Engineer: The target is [ribosomal protein bS18]-alanine N-acetyltransferase from Alphaproteobacteria.

Target sequence: MVNVYPFNIDTAPYAALERIHGLCFTESWDEDTFEAMLTVYGTYGVAITINEALEGFVLYRQPFDDAEILTICVNPKKENQGYGSRLIKSMLHYLKKPGKCFLEVSPKNTYAVKLYEKFHFKIIHTRKDYYEIGLDAYVMMRDI

Starting nanobody, numbered sequentially along the chain: EVQLVESGGGLVQAGGSLRLSCVASGIGQLGNFLAWYRQPPGNERDWVATITFISTDYADSVKGRFTVSRDNAKNTLYLQMNSLEPEDTATYYCWDAGRNIWGQGTLVTVSS

Computed backbone of the complex, before any changes:
Amino acid sequence: MVNVYPFNIDTAPYAALERIHGLCFTESWDEDTFEAMLTVYGTYGVAITINEALEGFVLYRQPFDDAEILTICVNPKKENQGYGSRLIKSMLHYLKKPGKCFLEVSPKNTYAVKLYEKFHFKIIHTRKDYYEIGLDAYVMMRDI
Amino acid sequence: EVQLVESGGGLVQAGGSLRLSCVASGIGQLGNFLAWYRQPPGNERDWVATITFISTDYADSVKGRFTVSRDNAKNTLYLQMNSLEPEDTATYYCWDAGRNIWGQGTLVTVSS
Repeated sequence: MVNVYPFNIDTAPYAALERIHGLCFTESWDEDTFEAMLTVYGTYGVAITINEALEGFVLYRQPFDDAEILTICVNPKKENQGYGSRLIKSMLHYLKKPGKCFLEVSPKNTYAVKLYEKFHFKIIHTRKDYYEIGLDAYVMMRDI
Repeated sequence: EVQLVESGGGLVQAGGSLRLSCVASGIGQLGNFLAWYRQPPGNERDWVATITFISTDYADSVKGRFTVSRDNAKNTLYLQMNSLEPEDTATYYCWDAGRNIWGQGTLVTVSS
């Protein structure tokens, strides 16, 4: 059974967030990092569970009109099953309108870039060598 | 490998000003989600200010007195602290949230 639900600093499944983020990224975030981020005003998340197990999430901020995606993760073994789309769709449903939503993503993460493009994000800038020499970041944006 | 180094701390009289710097070194750039935290002597680490792509935000205790800014050309994050009070005495840390890296801290002591 697939379930999609919002979370905040008080309801976040911290251990599961750390686990999934560690599967997705080499430089992953621990529970204390997620708590520190959720302490910042306007920070929320959306989780997706399969049979009550966390399999993905998105962490975002909307302190006022504009929003930013801080990270999105789906368990790599569960990719290409529409879960990333469900996370983005649910997050966009929770955003206050009107506004603009921003994010950063590696050009090498072609699945995430295509996912964002499906939801009408467009590349507006490239930050050269952002992660390291030769590893840029796209800045993408859409209207809310 | 990116490292963060804070500087600019020191002893200052109440009512005075300091500017803290946090310089990224190594082959990367400062991220888009940066923050200052402080740890008063014998207390927990408290959030001070955040600068992101979309906003700057401040703890109520420092609003109007502190200003966070960044200079991407110098790969540096700043905290301008004005109208300092003894309660601002703390070790100040910068944080690059996306990379989850912290500086080692710089001590600010505000005397009455």

Analyst: All structures and outcomes here come from computed predictions, not from measurements.

Engineer: What do I54V and D57E, both in the binder's CDR2, do?

Analyst: They are predicted to boost binding, and both enter the current lead. The smaller Val54 still rests against target Pro63, Asp66 and Glu68, but leaves Ala67 and Phe102. Glu57 preserves aspartate's salt bridge to target Arg61. Its extra reach may suit that pairing, though the contacts don't clearly explain the gain.

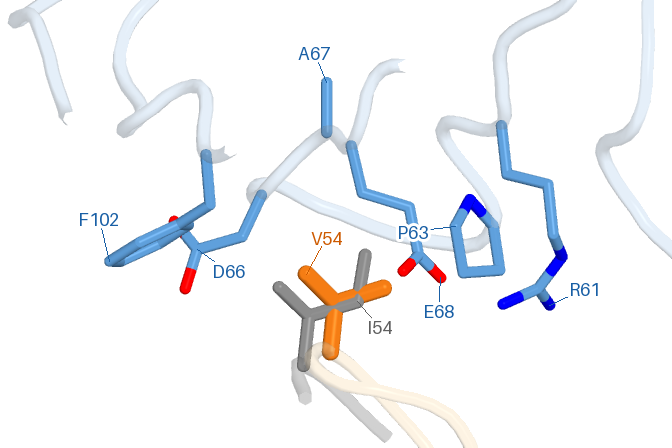
I54V near target Pro63, Asp66 and Glu68, with the old side chain gray, the new one orange and target residues blue. Throughout, dashed lines are the polar contacts of just the one model drawn; only those that persist from model to model count as bonds in the text.

Engineer: How about G28E in CDR1 with W95F in CDR3?

Analyst: This pair is predicted to diminish binding, so it is dropped. Binder Gly28 only grazes the target's Asp129 to Glu132 loop, while glutamate brings a negative charge close to Asp129. Phe95 trades tryptophan's contacts with target helix residues Thr33 and Ala36 for Met37, and binder Glu57 loses its salt bridge. Either replacement could be responsible.

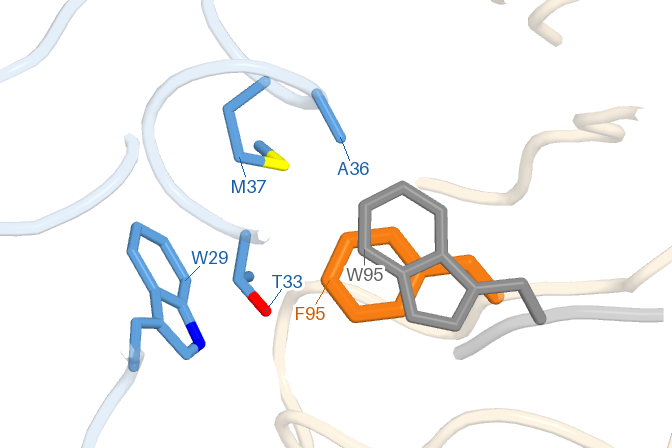
W95F beside target Thr33, Ala36 and Met37.

Engineer: What happens with I27V in CDR1 and G98F in CDR3?

Analyst: They are predicted to boost binding greatly, and both carry forward. Phe98 retains glycine's backbone hydrogen bond to target Trp29 and adds a ring against Trp29, Met37 and Leu70. Covering that hydrophobic patch plausibly explains much of the gain. Val27 may also contribute, since it touches target Ile133 as well as the Glu132 that isoleucine reaches.

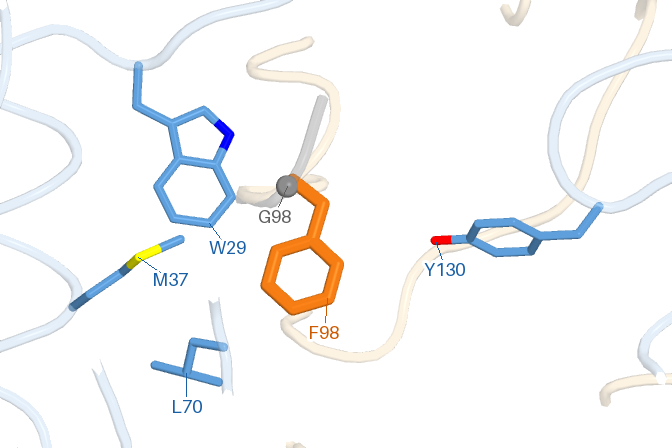
G98F with target Trp29, Met37 and Leu70.

Engineer: And N32W in CDR1 with T52K in CDR2?

Analyst: These are predicted to be very harmful, and the current lead stays. In it, binder Asn32 hydrogen-bonds to target Glu104 and Arg127, and binder Thr52 to target Arg61 and Glu68. The variant cannot be placed reliably, so its contacts are unknown. Tryptophan may be too bulky for this polar site, and lysine may be repelled by Arg61.

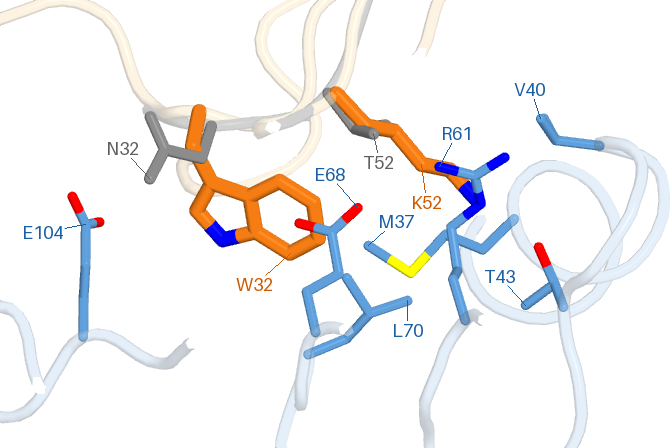
N32W and T52K laid onto the earlier design's pose, near target Arg61, Glu68 and Glu104.

Engineer: What comes of G31R and L34T in CDR1?

Analyst: They are predicted to be helpful and join the current lead. Where glycine merely brushes target Tyr130, Arg31 hydrogen-bonds to it and lies against both Tyr130 and Tyr131. Arginine's flat, charged tip generally suits aromatic rings. Binder Val54 also gains a backbone hydrogen bond to target Glu68. Neither leucine nor threonine at 34 holds a target contact, making Arg31 the likelier contributor, though an indirect effect remains possible.

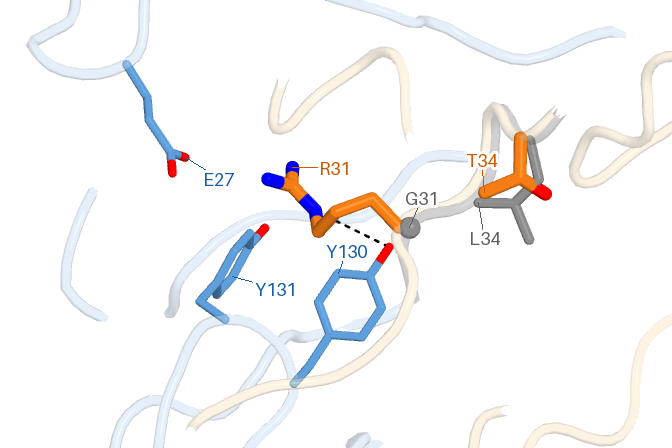
G31R and L34T with target Glu27, Tyr130 and Tyr131.

Engineer: How does G28K fare alongside T52S?

Analyst: The combination is predicted to diminish binding sharply and is set aside. Unlike glycine, Lys28 forms a salt bridge with target Asp129, but binder Gln29 loses its backbone pairing with target Tyr130. Ser52 keeps threonine's hydrogen bonds to target Arg61 and Glu68 while losing its packing against Arg61. Glycine's flexibility or threonine's methyl group may matter more than the new charge pair.

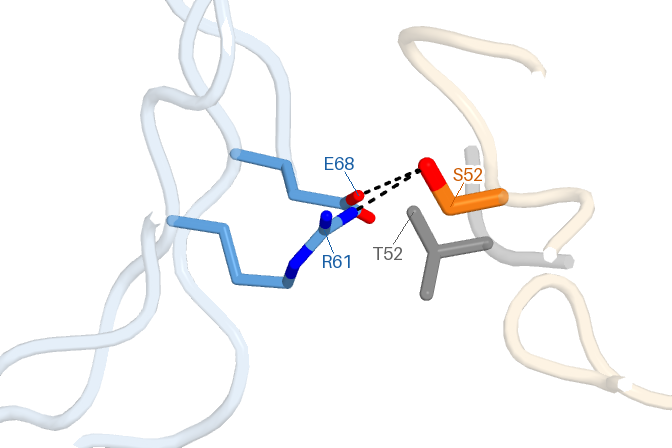
T52S beside target Arg61 and Glu68.

Engineer: What about V27I and R31F?

Analyst: They are predicted to be harmful, so neither is kept. Ile27 meets target Glu132 and Ile133 just as valine does. Phe31 still lies against target Tyr130 and Tyr131, but cannot supply arginine's hydrogen bond to Tyr130. That loss may matter, as may the disappearance of binder Val54's backbone bond to target Glu68.

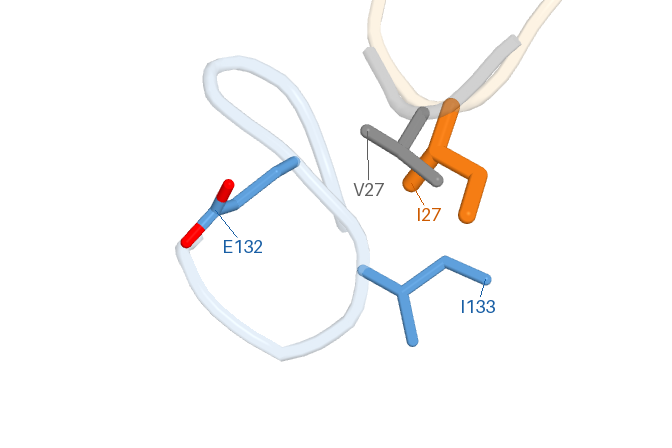
V27I next to target Glu132 and Ile133.

Engineer: Suppose the replacements are Q29F and W95N?

Analyst: Binding is predicted to diminish greatly, leaving the current lead in place. Binder Gln29 hydrogen-bonds to the target backbone at Lys128 and Tyr130, whereas Phe29 leans on Asp129 and Tyr130 with neither bond. The small, polar Asn95 has no lasting contact where tryptophan covers target Thr33 and Ala36. Both sites probably suffer.

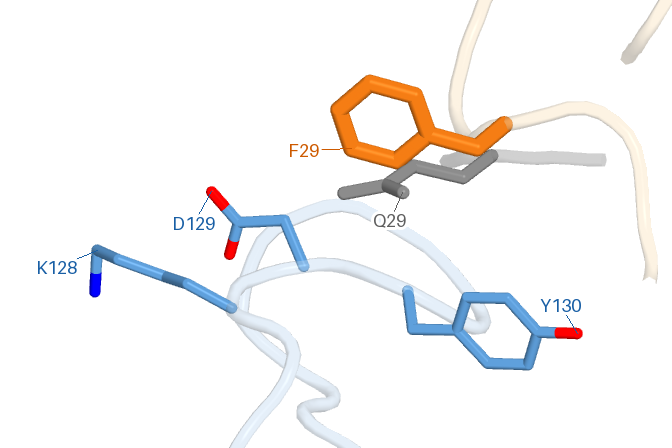
Q29F along target Lys128, Asp129 and Tyr130.

Engineer: What do F33V in CDR1 and F53V in CDR2 give?

Analyst: They are predicted to be very harmful and are discarded. Binder Phe33 nestles against target Met37, Val40 and Leu70, and binder Phe53 against the target's strand residues Phe102, Glu104 and Val139. Both valines make only glancing contact. Hydrophobic character alone seems insufficient without the reach of the rings.

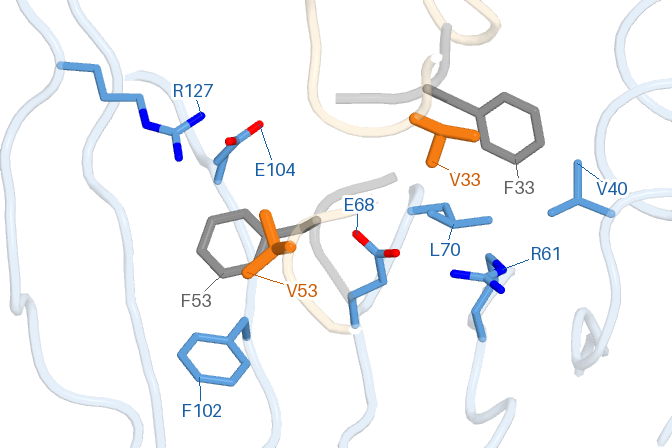
F33V and F53V near target Val40, Leu70, Phe102 and Glu104.

Engineer: And W95I with R99N, both in CDR3?

Analyst: This trial is predicted to diminish binding markedly, so the current lead stands. Ile95 only skims target Ala36, giving up tryptophan's broad contact with the helix. Binder Arg99 hydrogen-bonds to the backbone of target Tyr130 and Tyr131, while Asn99 makes no stable contact, presumably because it is too short.

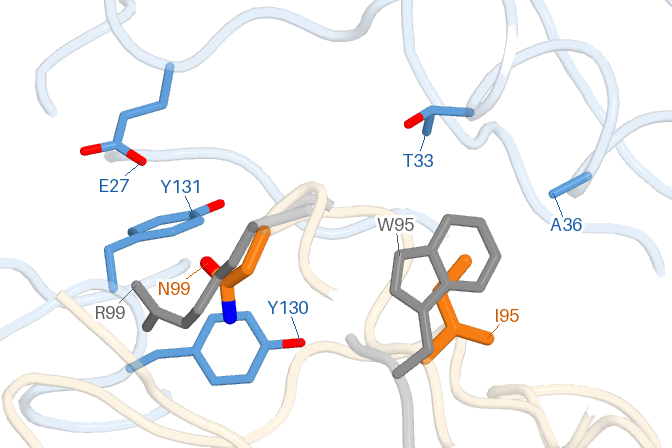
W95I and R99N with target Thr33, Ala36, Tyr130 and Tyr131.

Engineer: How do R31M and F33E turn out?

Analyst: Together they are predicted to be highly harmful, and neither is retained. Met31 stays against target Tyr130 and Tyr131 without arginine's hydrogen bond. Glu33 still touches target Met37 and gains a salt bridge to Arg61, but abandons Val40 and Leu70. Binder Thr52 also loses its hydrogen bond to that arginine. A carboxylate is probably a poor cover for this nonpolar surface.

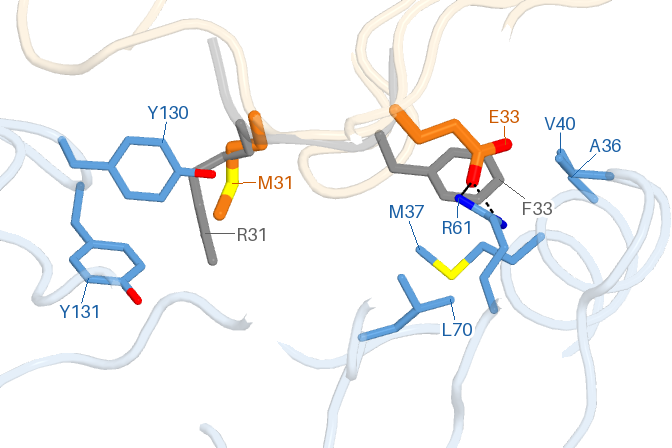
R31M and F33E with target Met37, Val40, Arg61 and Tyr130.

Engineer: What is the effect of Q29R and V54R?

Analyst: They are predicted to diminish binding substantially and go no further. Arg29 exchanges glutamine's bonds to the backbone of target Lys128 and Tyr130 for one to that of Asp129. Arg54 forms a salt bridge with target Asp66 and reaches Phe102, but loses valine's fit against Pro63, Ala67 and Glu68, including the backbone bond. The long side chains may disturb the close approach at both sites.

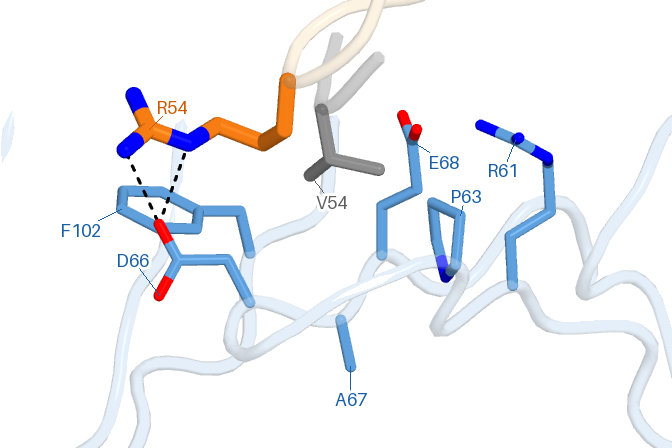
V54R among target Pro63, Asp66, Glu68 and Phe102.

Engineer: What about A97G and R99K in CDR3?

Analyst: The pair is predicted to be very harmful, so it is left out. Lys99 keeps the positive charge but hardly reaches target Tyr131, losing arginine's bonds to the target backbone. This suggests that arginine's forked hydrogen-bonding group matters. Gly97, like alanine, lightly brushes target Trp29, Thr33 and Met37, though it could loosen the binder's loop.

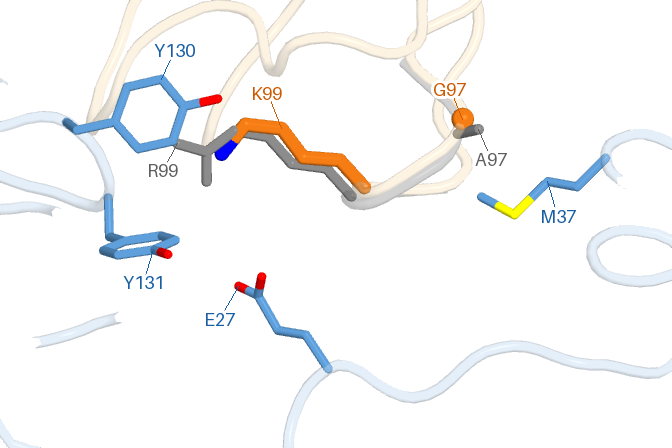
A97G and R99K near target Met37, Tyr130 and Tyr131.

Engineer: How does S55A in CDR2 do with F98M?

Analyst: These are predicted to be harmless, with binding about unchanged, and the current lead remains. Ala55 keeps serine's contact with target Pro63 but lacks its hydrogen bond to Arg61. Met98 preserves the backbone bond to target Trp29 and still covers Trp29 and Leu70, though not Met37. Unless the two effects cancel, serine's bond looks dispensable and position 98 need not be aromatic.

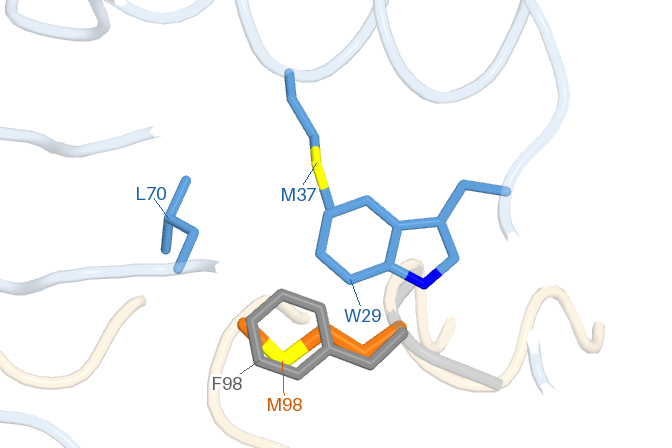
F98M beside target Trp29, Met37 and Leu70.

Engineer: And F53V with E57Y?

Analyst: They are predicted to diminish binding severely and are not adopted. Tyr57 leaves glutamate's contacts with target Val40, Tyr41 and Arg61 for Phe64 and Asp66, and the binder shifts position. Val53 touches target Phe102 and Val139, but loses Glu104 and the backbone bond to Glu68. The missing salt bridge may matter, although F53V also appears in an earlier large setback.

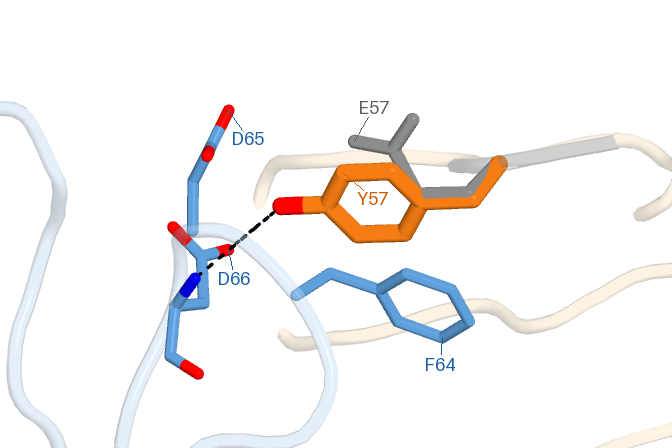
E57Y near target Phe64, Asp65 and Asp66, with the old binder laid onto the new pose.

Engineer: Which design is best overall?

Analyst: The one carrying I27V, G31R, L34T, I54V, D57E and G98F. Together these are predicted to boost binding greatly over the start, with a confidently modelled interface.

Its sequence: EVQLVESGGGLVQAGGSLRLSCVASGVGQLRNFTAWYRQPPGNERDWVATITFVSTEYADSVKGRFTVSRDNAKNTLYLQMNSLEPEDTATYYCWDAFRNIWGQGTLVTVSS

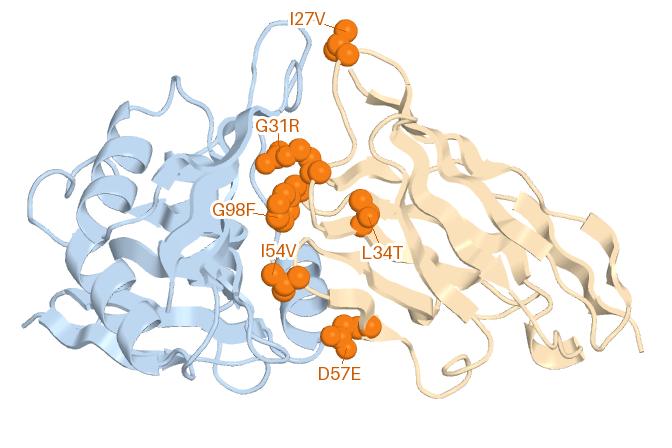
The whole final complex, target pale blue and binder pale orange, with side chains that differ from the start as orange spheres.

Engineer: What does this target want from a binder?

Analyst: The predictions favor large hydrophobic side chains on its nonpolar patches: binder Phe33 over target Met37, Val40 and Leu70, binder Phe53 over target Phe102 and Val139, and binder Trp95 on the helix. Phenylalanine or methionine at 98 suits target Trp29 and Leu70.

Around target Tyr130, they favor hydrogen bonds from binder Gln29, Arg31, Asn32 and Arg99, with valine at 27 and glycine at 28. Near target Arg61 and Glu68, they favor the binder's compact Thr52 and Val54 and its acidic Glu57.

They argue against shrinking the rings at binder positions 33, 53 and 95, crowding 32 and 52, replacing Arg99, or adding a salt bridge at the expense of packing and backbone hydrogen bonds. Because the replacements come in pairs, each single-position preference remains an inference.